# An antibody against a PASTA domain-containing protein

The target is a PASTA domain-containing protein from Actinomycetes, possibly just one domain of it. Its site is mostly loop, with some strand.

Target sequence: MTPSSSSSSSSASEPAGSVVDQAKADLTKRLGVDAAEVSVVSSEEVTWPDGSLGCPEPGMRYTQALVPGNRTVLEAGGKQYSYHSGGHRAPFLCEQPQPPSR

The binder is an antibody Fv with a heavy chain (HC) and a light chain (LC).

Starting design: VH: QVQLLESGGKLVKPGGSLRLSCAASGFTFSSYDMIWIRQAPGKGLEWISYITKDGSRTIYADSLMGRFTISRDNAKNSLYLQMNSLRTEDTAVYYCARETTVTLTDDITIAAITHWGQGTLVTVSS VL: DIVMTQSPLSLPVTPGEPASISCRSSQSLLDPVGINMLEWYLQKPGQSPQLLIYLASNRYSGVPDRFSGSGSGTDFTLKISRVEAEDAGVYYCMQLFKFPLTFGGGTKVEIK

A model of the two together, with the target as the first chain:
Amino acid sequence: MTPSSSSSSSSASEPAGSVVDQAKADLTKRLGVDAAEVSVVSSEEVTWPDGSLGCPEPGMRYTQALVPGNRTVLEAGGKQYSYHSGGHRAPFLCEQPQPPSR
Amino acid sequence: QVQLLESGGKLVKPGGSLRLSCAASGFTFSSYDMIWIRQAPGKGLEWISYITKDGSRTIYADSLMGRFTISRDNAKNSLYLQMNSLRTEDTAVYYCARETTVTLTDDITIAAITHWGQGTLVTVSS
Amino acid sequence: DIVMTQSPLSLPVTPGEPASISCRSSQSLLDPVGINMLEWYLQKPGQSPQLLIYLASNRYSGVPDRFSGSGSGTDFTLKISRVEAEDAGVYYCMQLFKFPLTFGGGTKVEIK
Repeated sequence: MTPSSSSSSSSASEPAGSVVDQAKADLTKRLGVDAAEVSVVSSEEVTWPDGSLGCPEPGMRYTQALVPGNRTVLEAGGKQYSYHSGGHRAPFLCEQPQPPSR
Repeated sequence: QVQLLESGGKLVKPGGSLRLSCAASGFTFSSYDMIWIRQAPGKGLEWISYITKDGSRTIYADSLMGRFTISRDNAKNSLYLQMNSLRTEDTAVYYCARETTVTLTDDITIAAITHWGQGTLVTVSS
Repeated sequence: DIVMTQSPLSLPVTPGEPASISCRSSQSLLDPVGINMLEWYLQKPGQSPQLLIYLASNRYSGVPDRFSGSGSGTDFTLKISRVEAEDAGVYYCMQLFKFPLTFGGGTKVEIK
């Protein structure tokens, strides 16, 4: 149990980084697992067809605009998790993802 | 000129039923989503129901407890609100309203509520 | 549900003076492209509501330029730079971010 583990935690204490880092941080907190248990399946820049960022929810209203963003797929415990971002919206977990337009 | 004219409001007893109509003119009615909003005497505005332009989707305020049904007849340029099991709390002026796609820039659009009817008064009293 | 809170409830104003009305939402109305899904309405005595401002800051057609909207996220303001007698009535904010659509409680502007 050395302070060297605190040096690895210094990466977690840096200012908000890439969308991948933010998605991993959210997923590790959400699942209560270590970062080593979360792997990145993919991360791609996408264009979303509207303000739902590929994650439309019942009852929500969306602007009709193409939104540049990111789709990051993580894996933990044999399950995949889709994280979406774009415009002013930081990465969030999307429970029922829809495909980007391009 | 866009016109929305509600009708059918009257005095009814609690437990009764009533059907409101909204006659639309001056625009292509079948191209617009429509909304009912009510205002109890001396009170604020309350959204109550929404219907898509083709009638395929309807949404209701939870406070209605399933007692009201929104519908439309695009061939007659008419919007309807069927109200059942009326309560004294349903006493209000009922407005129909049109949602219009507004454009901020060439690439960005969103719905806005741009046109309201003049309202029809429903009074529920014994 | 998104709760919309207006203040003040009543606003007596001397003609020619400015007026300011606050509207707060219980959650952000800002979408990813920077659009705030908030509208302002005026209901003059005995009339149905009329749209003044859409998307928080855009004056609807025919609305005088003394009306302006501002704010973002959860905090919004309607300003009247120089109140006229015809501006009397109840002002409502309303969010179109998600169903159920919800209105503020209203602000009654009275000319004194």

The site centers on the target stretch G59 to A65, flanked by G51, L53, V67 and G86 to R89. Numbering is sequential along each chain; binder residues carry HC or LC, and unprefixed residues are the target's. Each step is compared with the parent, the best design so far. All structures and binding effects here are computed estimates awaiting experimental confirmation.

## Step 1

The HC changes are E to I at position 99 and I to Y at position 108, joined by L to Q at LC position 96. HC E99 forms a salt bridge with R61, HC I108 packs against A65, and LC L96 grazes R61. The variant comes out far behind in the prediction and has no reliable pose. Leaving R61 without its counter-charge may contribute, but the changes cannot be separated.

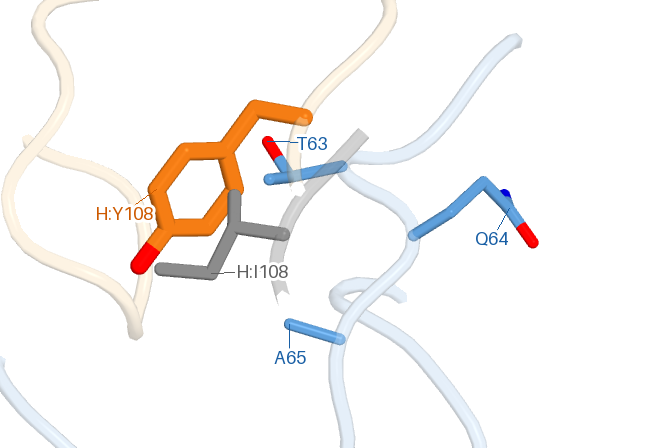
I to Y at HC position 108 is shown with T63, Q64 and A65, with the old side chain gray, the new one orange and target residues blue. Each close-up shows one of several predicted models, with close polar atoms joined by dashes; the text goes by what most predictions agree on, which may be fewer bonds.

## Step 2

E to I at HC position 99, the salt-bridge partner of R61, is paired with F to L at LC position 97. LC F97 lies against M60 and shares a backbone hydrogen bond with R61. The predicted effect is strongly negative, and no dependable pose emerges. Leucine retains hydrophobic character and a normal backbone, making the lost acid the likelier cause.

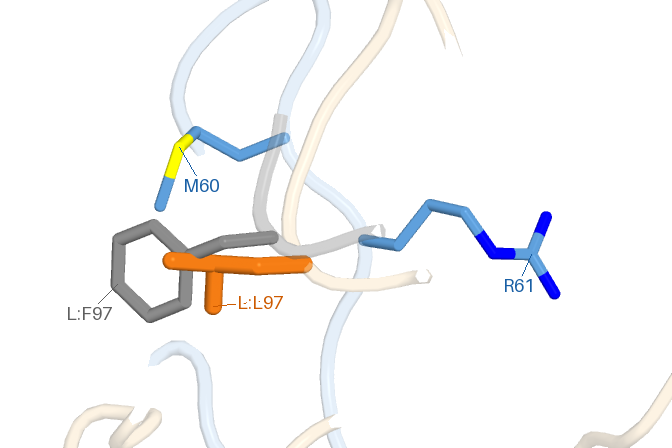
F to L at LC position 97 is shown with M60 and R61.

## Step 3

The LC takes V to T at position 33, M to Q at position 37 and L to F at position 101. LC V33 packs against T63, LC M37 spans R61, Y62 and T63, and LC L101 just reaches R61. The modelled interface deteriorates. LC Q37 hydrogen-bonds to the R61 backbone and LC F101 packs against R61, but LC T33 only brushes its neighbors. These gains may not repay the lost nonpolar packing around T63.

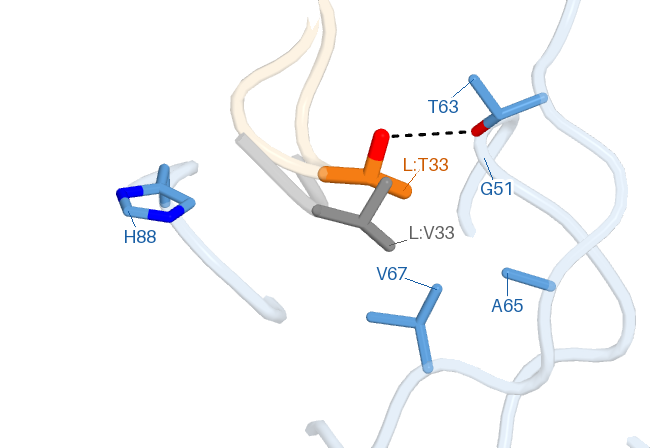
V to T at LC position 33 is shown with G51, T63, A65, V67 and H88.

## Step 4

T to W at HC position 109 accompanies D to L at LC position 31 and V to T at LC position 33. HC T109 pairs its backbone with that of Q64, while LC D31 hydrogen-bonds to T63 and LC V33 rests on it. By the model, the variant is far less likely to bind, and its placement is uncertain. Leucine cannot replace the aspartate's hydrogen bond, and tryptophan may crowd the backbone pairing.

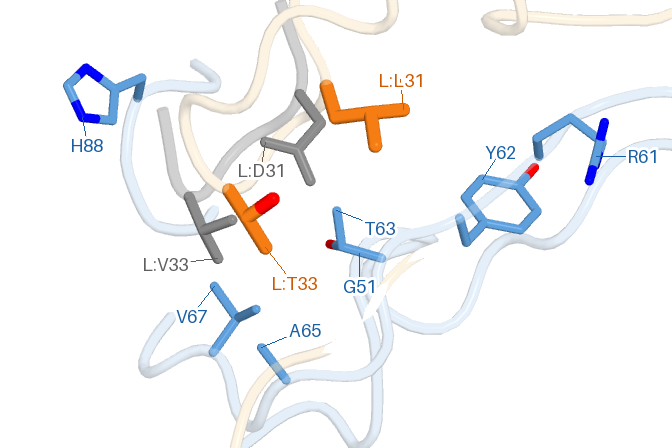
V to T at LC position 33 and D to L at LC position 31 are overlaid on the parent's pose, with target residues including T63 and A65.

## Step 5

The only change is I to Y at HC position 108, which packs against A65. It is predicted to be harmful, leaving no trustworthy pose. A compact aliphatic group probably suits the small alanine better than a long ring with a polar tip.

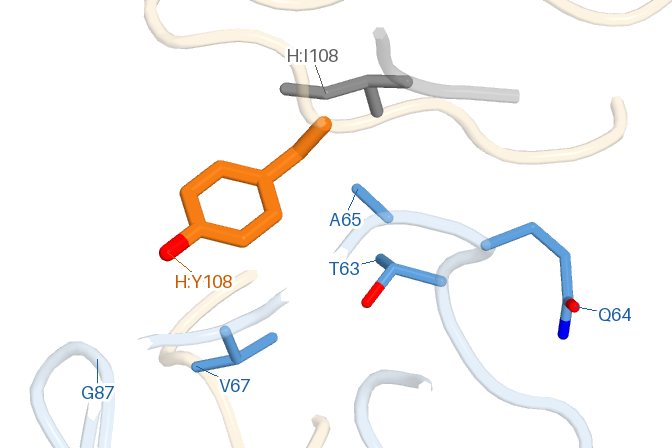
I to Y at HC position 108 is shown with T63, Q64, A65, V67 and G87.

## Step 6

The change is P to A at LC position 32. The proline contacts G51, L53 and R89, and its backbone hydrogen-bonds to that of H88. The variant comes out ahead in the prediction and becomes the parent. Alanine keeps the L53 contact and the H88 bond; LC V33 now also reaches A65, while LC M37 leaves Y62 and T63. Removing the rigid ring may let the loop settle more comfortably, even with less packing at this position.

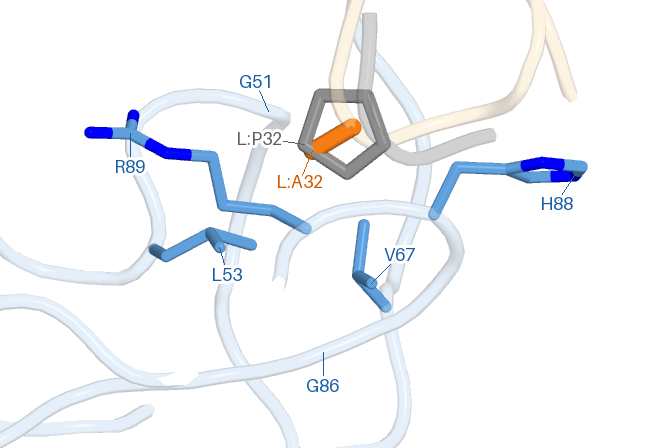
P to A at LC position 32 is shown with G51, L53, V67, G86, H88 and R89.

## Step 7

The LC receives G to Q at position 34, which skims H88, and M to Y at position 37, which packs against R61. The predicted effect is negative. Yet LC Q34 packs against H88, and LC Y37 covers R61 to T63 and hydrogen-bonds to T63. LC V33 shifts from A65 to V67, so the added bulk may displace the loop; the new contacts alone do not explain the result.

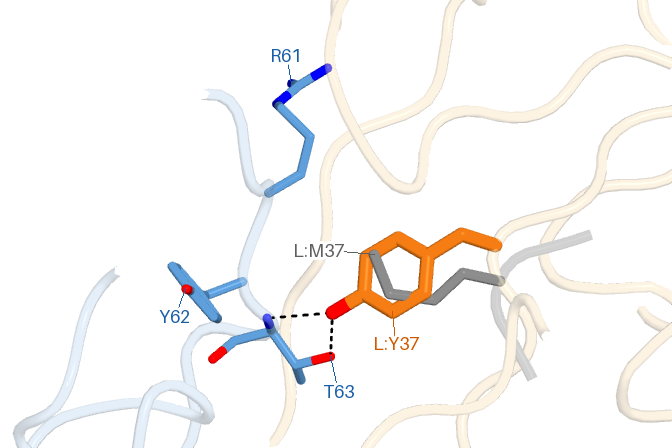
M to Y at LC position 37 is shown with R61, Y62 and T63.

## Step 8

The LC changes are V to D at position 33 and L to D at position 101. The valine sits on T63 and A65, and the leucine lightly touches R61. The modelled interface deteriorates sharply, with no settled pose. Burying a carboxylate against methyl groups is probably costly, and an extra acid near R61 does not rescue the pair.

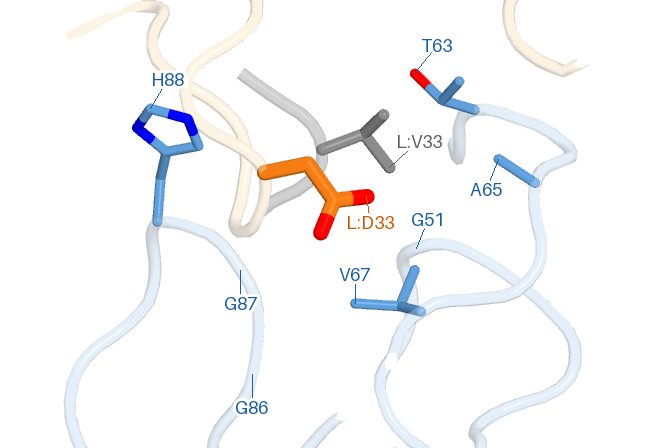
V to D at LC position 33 is overlaid on the parent's pose, with target residues including T63, A65 and V67.

## Step 9

D to L at HC position 107 comes with A to T at LC position 32 and L to W at LC position 101. HC D107 grazes Q64 and A65, LC A32 engages L53 and H88, and LC L101 brushes R61. The variant falls far behind in the prediction. LC T32 adds a hydrogen bond to the G51 backbone and packs against R89, LC W101 packs against R61, and HC L107 stays peripheral. HC Y50 gains a hydrogen bond to R61, but LC V33 loses A65 and LC M37 loses R61. Crowding is possible, though the contacts hardly explain so large a drop.

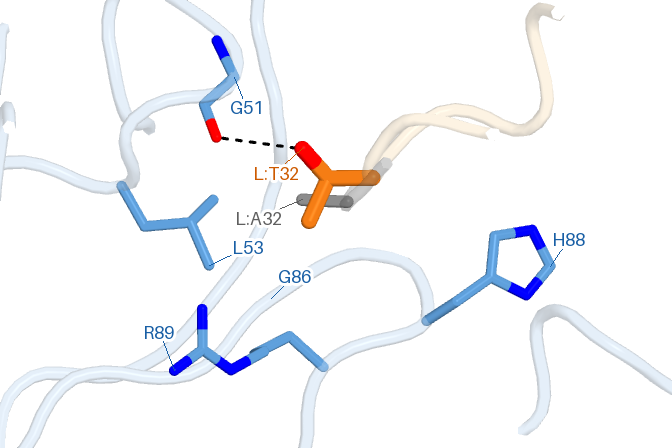
A to T at LC position 32 is shown with G51, L53, G86, H88 and R89.

## Step 10

The HC takes E to W at position 99 and A to P at position 111. The glutamate pairs with R61, which the alanine only skims. The model rates this variant much less likely to bind and cannot place it reliably. Every variant lacking HC E99 fares this way, suggesting that the salt bridge anchors the complex, although proline could also distort the loop.

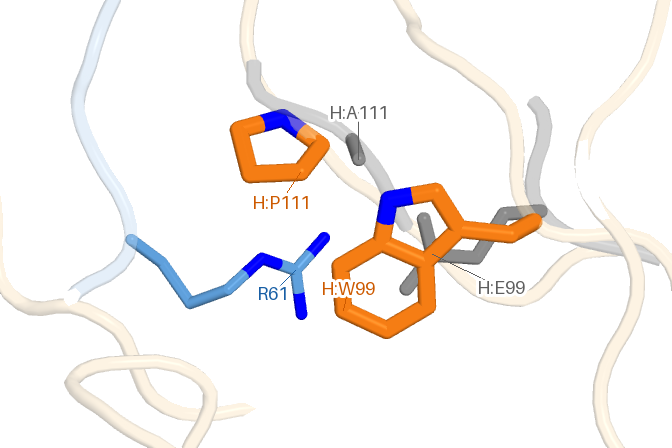
E to W at HC position 99 and A to P at HC position 111 are overlaid on the parent's pose beside R61.

## Step 11

The changes are T to S at HC position 109, A to Q at HC position 111 and F to Q at LC position 99. HC T109 bonds to the Q64 backbone and HC A111 grazes R61; LC F99 packs against G59 and R61 and bonds to the G59 backbone. The set is predicted to be harmful. HC S109 keeps its bond, HC Q111 finds no stable partner, and HC I110 loses its packing against T63. LC Q99 touches G59 and M60 but gives up R61 and the backbone bond, a plausible source of the decline.

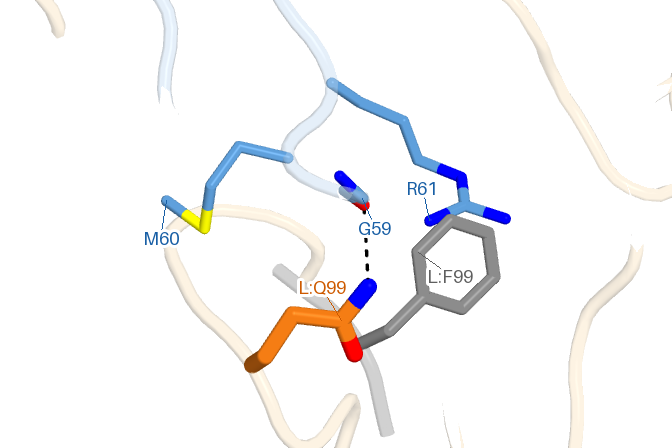
F to Q at LC position 99 is shown with G59, M60 and R61.

## Step 12

F to K at LC position 99 alone replaces the ring lying against G59 and R61. The predicted effect is strongly negative. Lysine packs only against M60, and the G59 backbone bond disappears. HC I108 leaves A65, LC M37 leaves R61, and HC I110 moves from T63 to R61, while HC I59 picks up P58 and G59. A flat ring probably suits the exposed glycine backbone and the arginine, whereas a flexible cation may be repelled by R61.

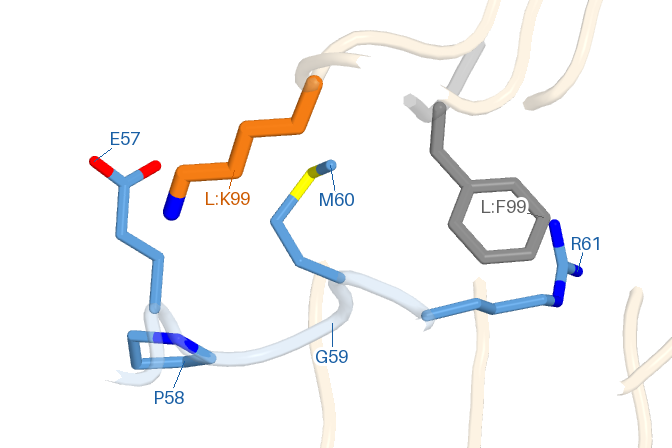
F to K at LC position 99 is shown with E57 through R61.

## Step 13

The HC receives Y to H at position 32, T to S at position 52 and I to N at position 110. Of these, only HC I110 has a lasting target contact, packing against T63. The modelled interface improves, and all three changes carry forward. HC N110 hydrogen-bonds to T63, LC I35 packs against it, and LC M37 regains Y62 and T63. HC H32 and HC S52 remain out of steady contact. An amide partner for the threonine is an attractive explanation, but its effect is not isolated.

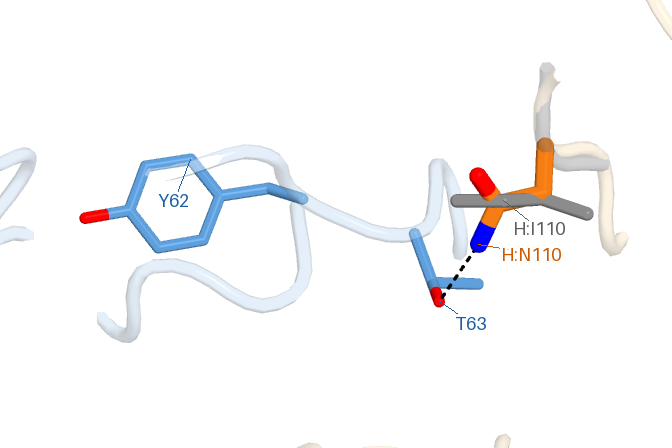
I to N at HC position 110 is shown with Y62 and T63.

## Step 14

The LC changes are F to L at position 97 and F to Y at position 99. The first ring rests on M60 and the second on G59 and R61, with backbone bonds to R61 and G59 respectively. The pair is predicted to be harmless but no real gain, so the parent stays. Both positions keep their contacts. LC Y99 and the LC L96 backbone add hydrogen bonds to R61, while LC M37 loses Y62 and T63, perhaps offsetting them.

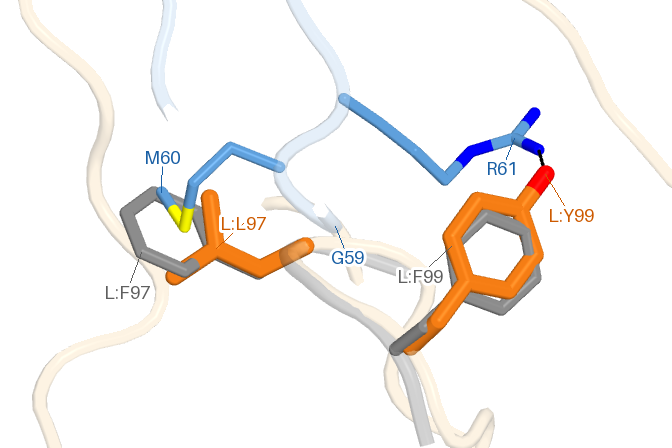
F to Y at LC position 99 and F to L at LC position 97 are shown with G59, M60 and R61.

## Step 15

M to P at LC position 37 is combined with F to L at LC position 97. The methionine spans R61 to T63, and the phenylalanine meets M60 and the R61 backbone. By the model, the variant is more likely to bind, and it becomes the parent. LC P37 has no persistent target contact, and LC I35 leaves T63. LC L97 preserves both interactions, and the LC L96 backbone again bonds to R61. Leucine may permit that bond while proline steadies its own loop, though neither change is tested alone.

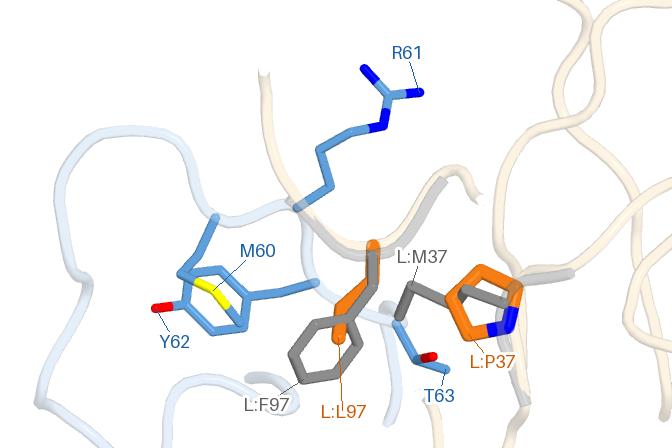
F to L at LC position 97 and M to P at LC position 37 are shown with M60 through T63.

## Step 16

The LC takes D to S at position 31, which hydrogen-bonds to T63, and L to Q at position 97, which engages M60 and the R61 backbone. The variant comes out behind in the prediction. Both new residues keep these contacts, but LC V33 loses A65 and LC L96 loses its bond to R61. Glutamine may be a poorer match for the nonpolar methionine, or serine a weaker partner for T63.

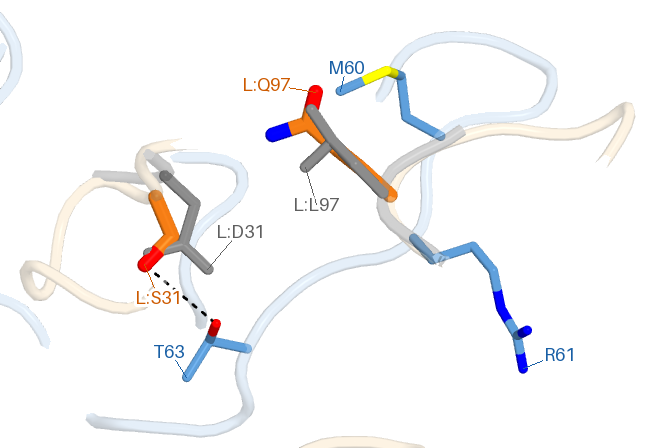
L to Q at LC position 97 and D to S at LC position 31 are shown with M60, R61 and T63.

## The resulting design

The best design comes from step 15. It carries HC H32, S52 and N110 and LC A32, P37 and L97, and it comes out far ahead of the start in the prediction, with a confidently modelled interface.

Final design: VH: QVQLLESGGKLVKPGGSLRLSCAASGFTFSSHDMIWIRQAPGKGLEWISYISKDGSRTIYADSLMGRFTISRDNAKNSLYLQMNSLRTEDTAVYYCARETTVTLTDDITNAAITHWGQGTLVTVSS VL: DIVMTQSPLSLPVTPGEPASISCRSSQSLLDAVGINPLEWYLQKPGQSPQLLIYLASNRYSGVPDRFSGSGSGTDFTLKISRVEAEDAGVYYCMQLLKFPLTFGGGTKVEIK

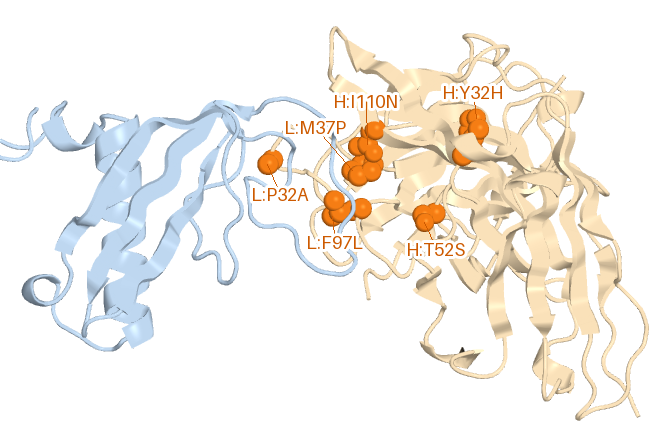
The whole final complex is shown with the target pale blue, the binder pale orange and side chains that differ from the start as orange spheres.

## What this target wants

The predictions favor a binder built around R61, with an acid at HC position 99 and an aromatic ring, F or Y, at LC position 99. Backbone hydrogen bonds hold the target's loops: LC F99 to G59, LC L96 and LC L97 to R61, HC T109 to Q64, and LC A32 to H88.

Around that core, they favor polar partners for T63 in HC N110 and LC D31, and compact nonpolar groups elsewhere: LC A32 against L53, LC V33 against T63 and A65, HC I108 against A65, and LC L97 against M60, which LC K98 also touches. LC position 37 need not contact the target.

The clearest things to avoid are lysine at LC position 99 and tyrosine at HC position 108, each predicted to be harmful alone. Combined changes also argue against removing HC E99, making LC position 33 polar, or adding bulk merely to gain contacts.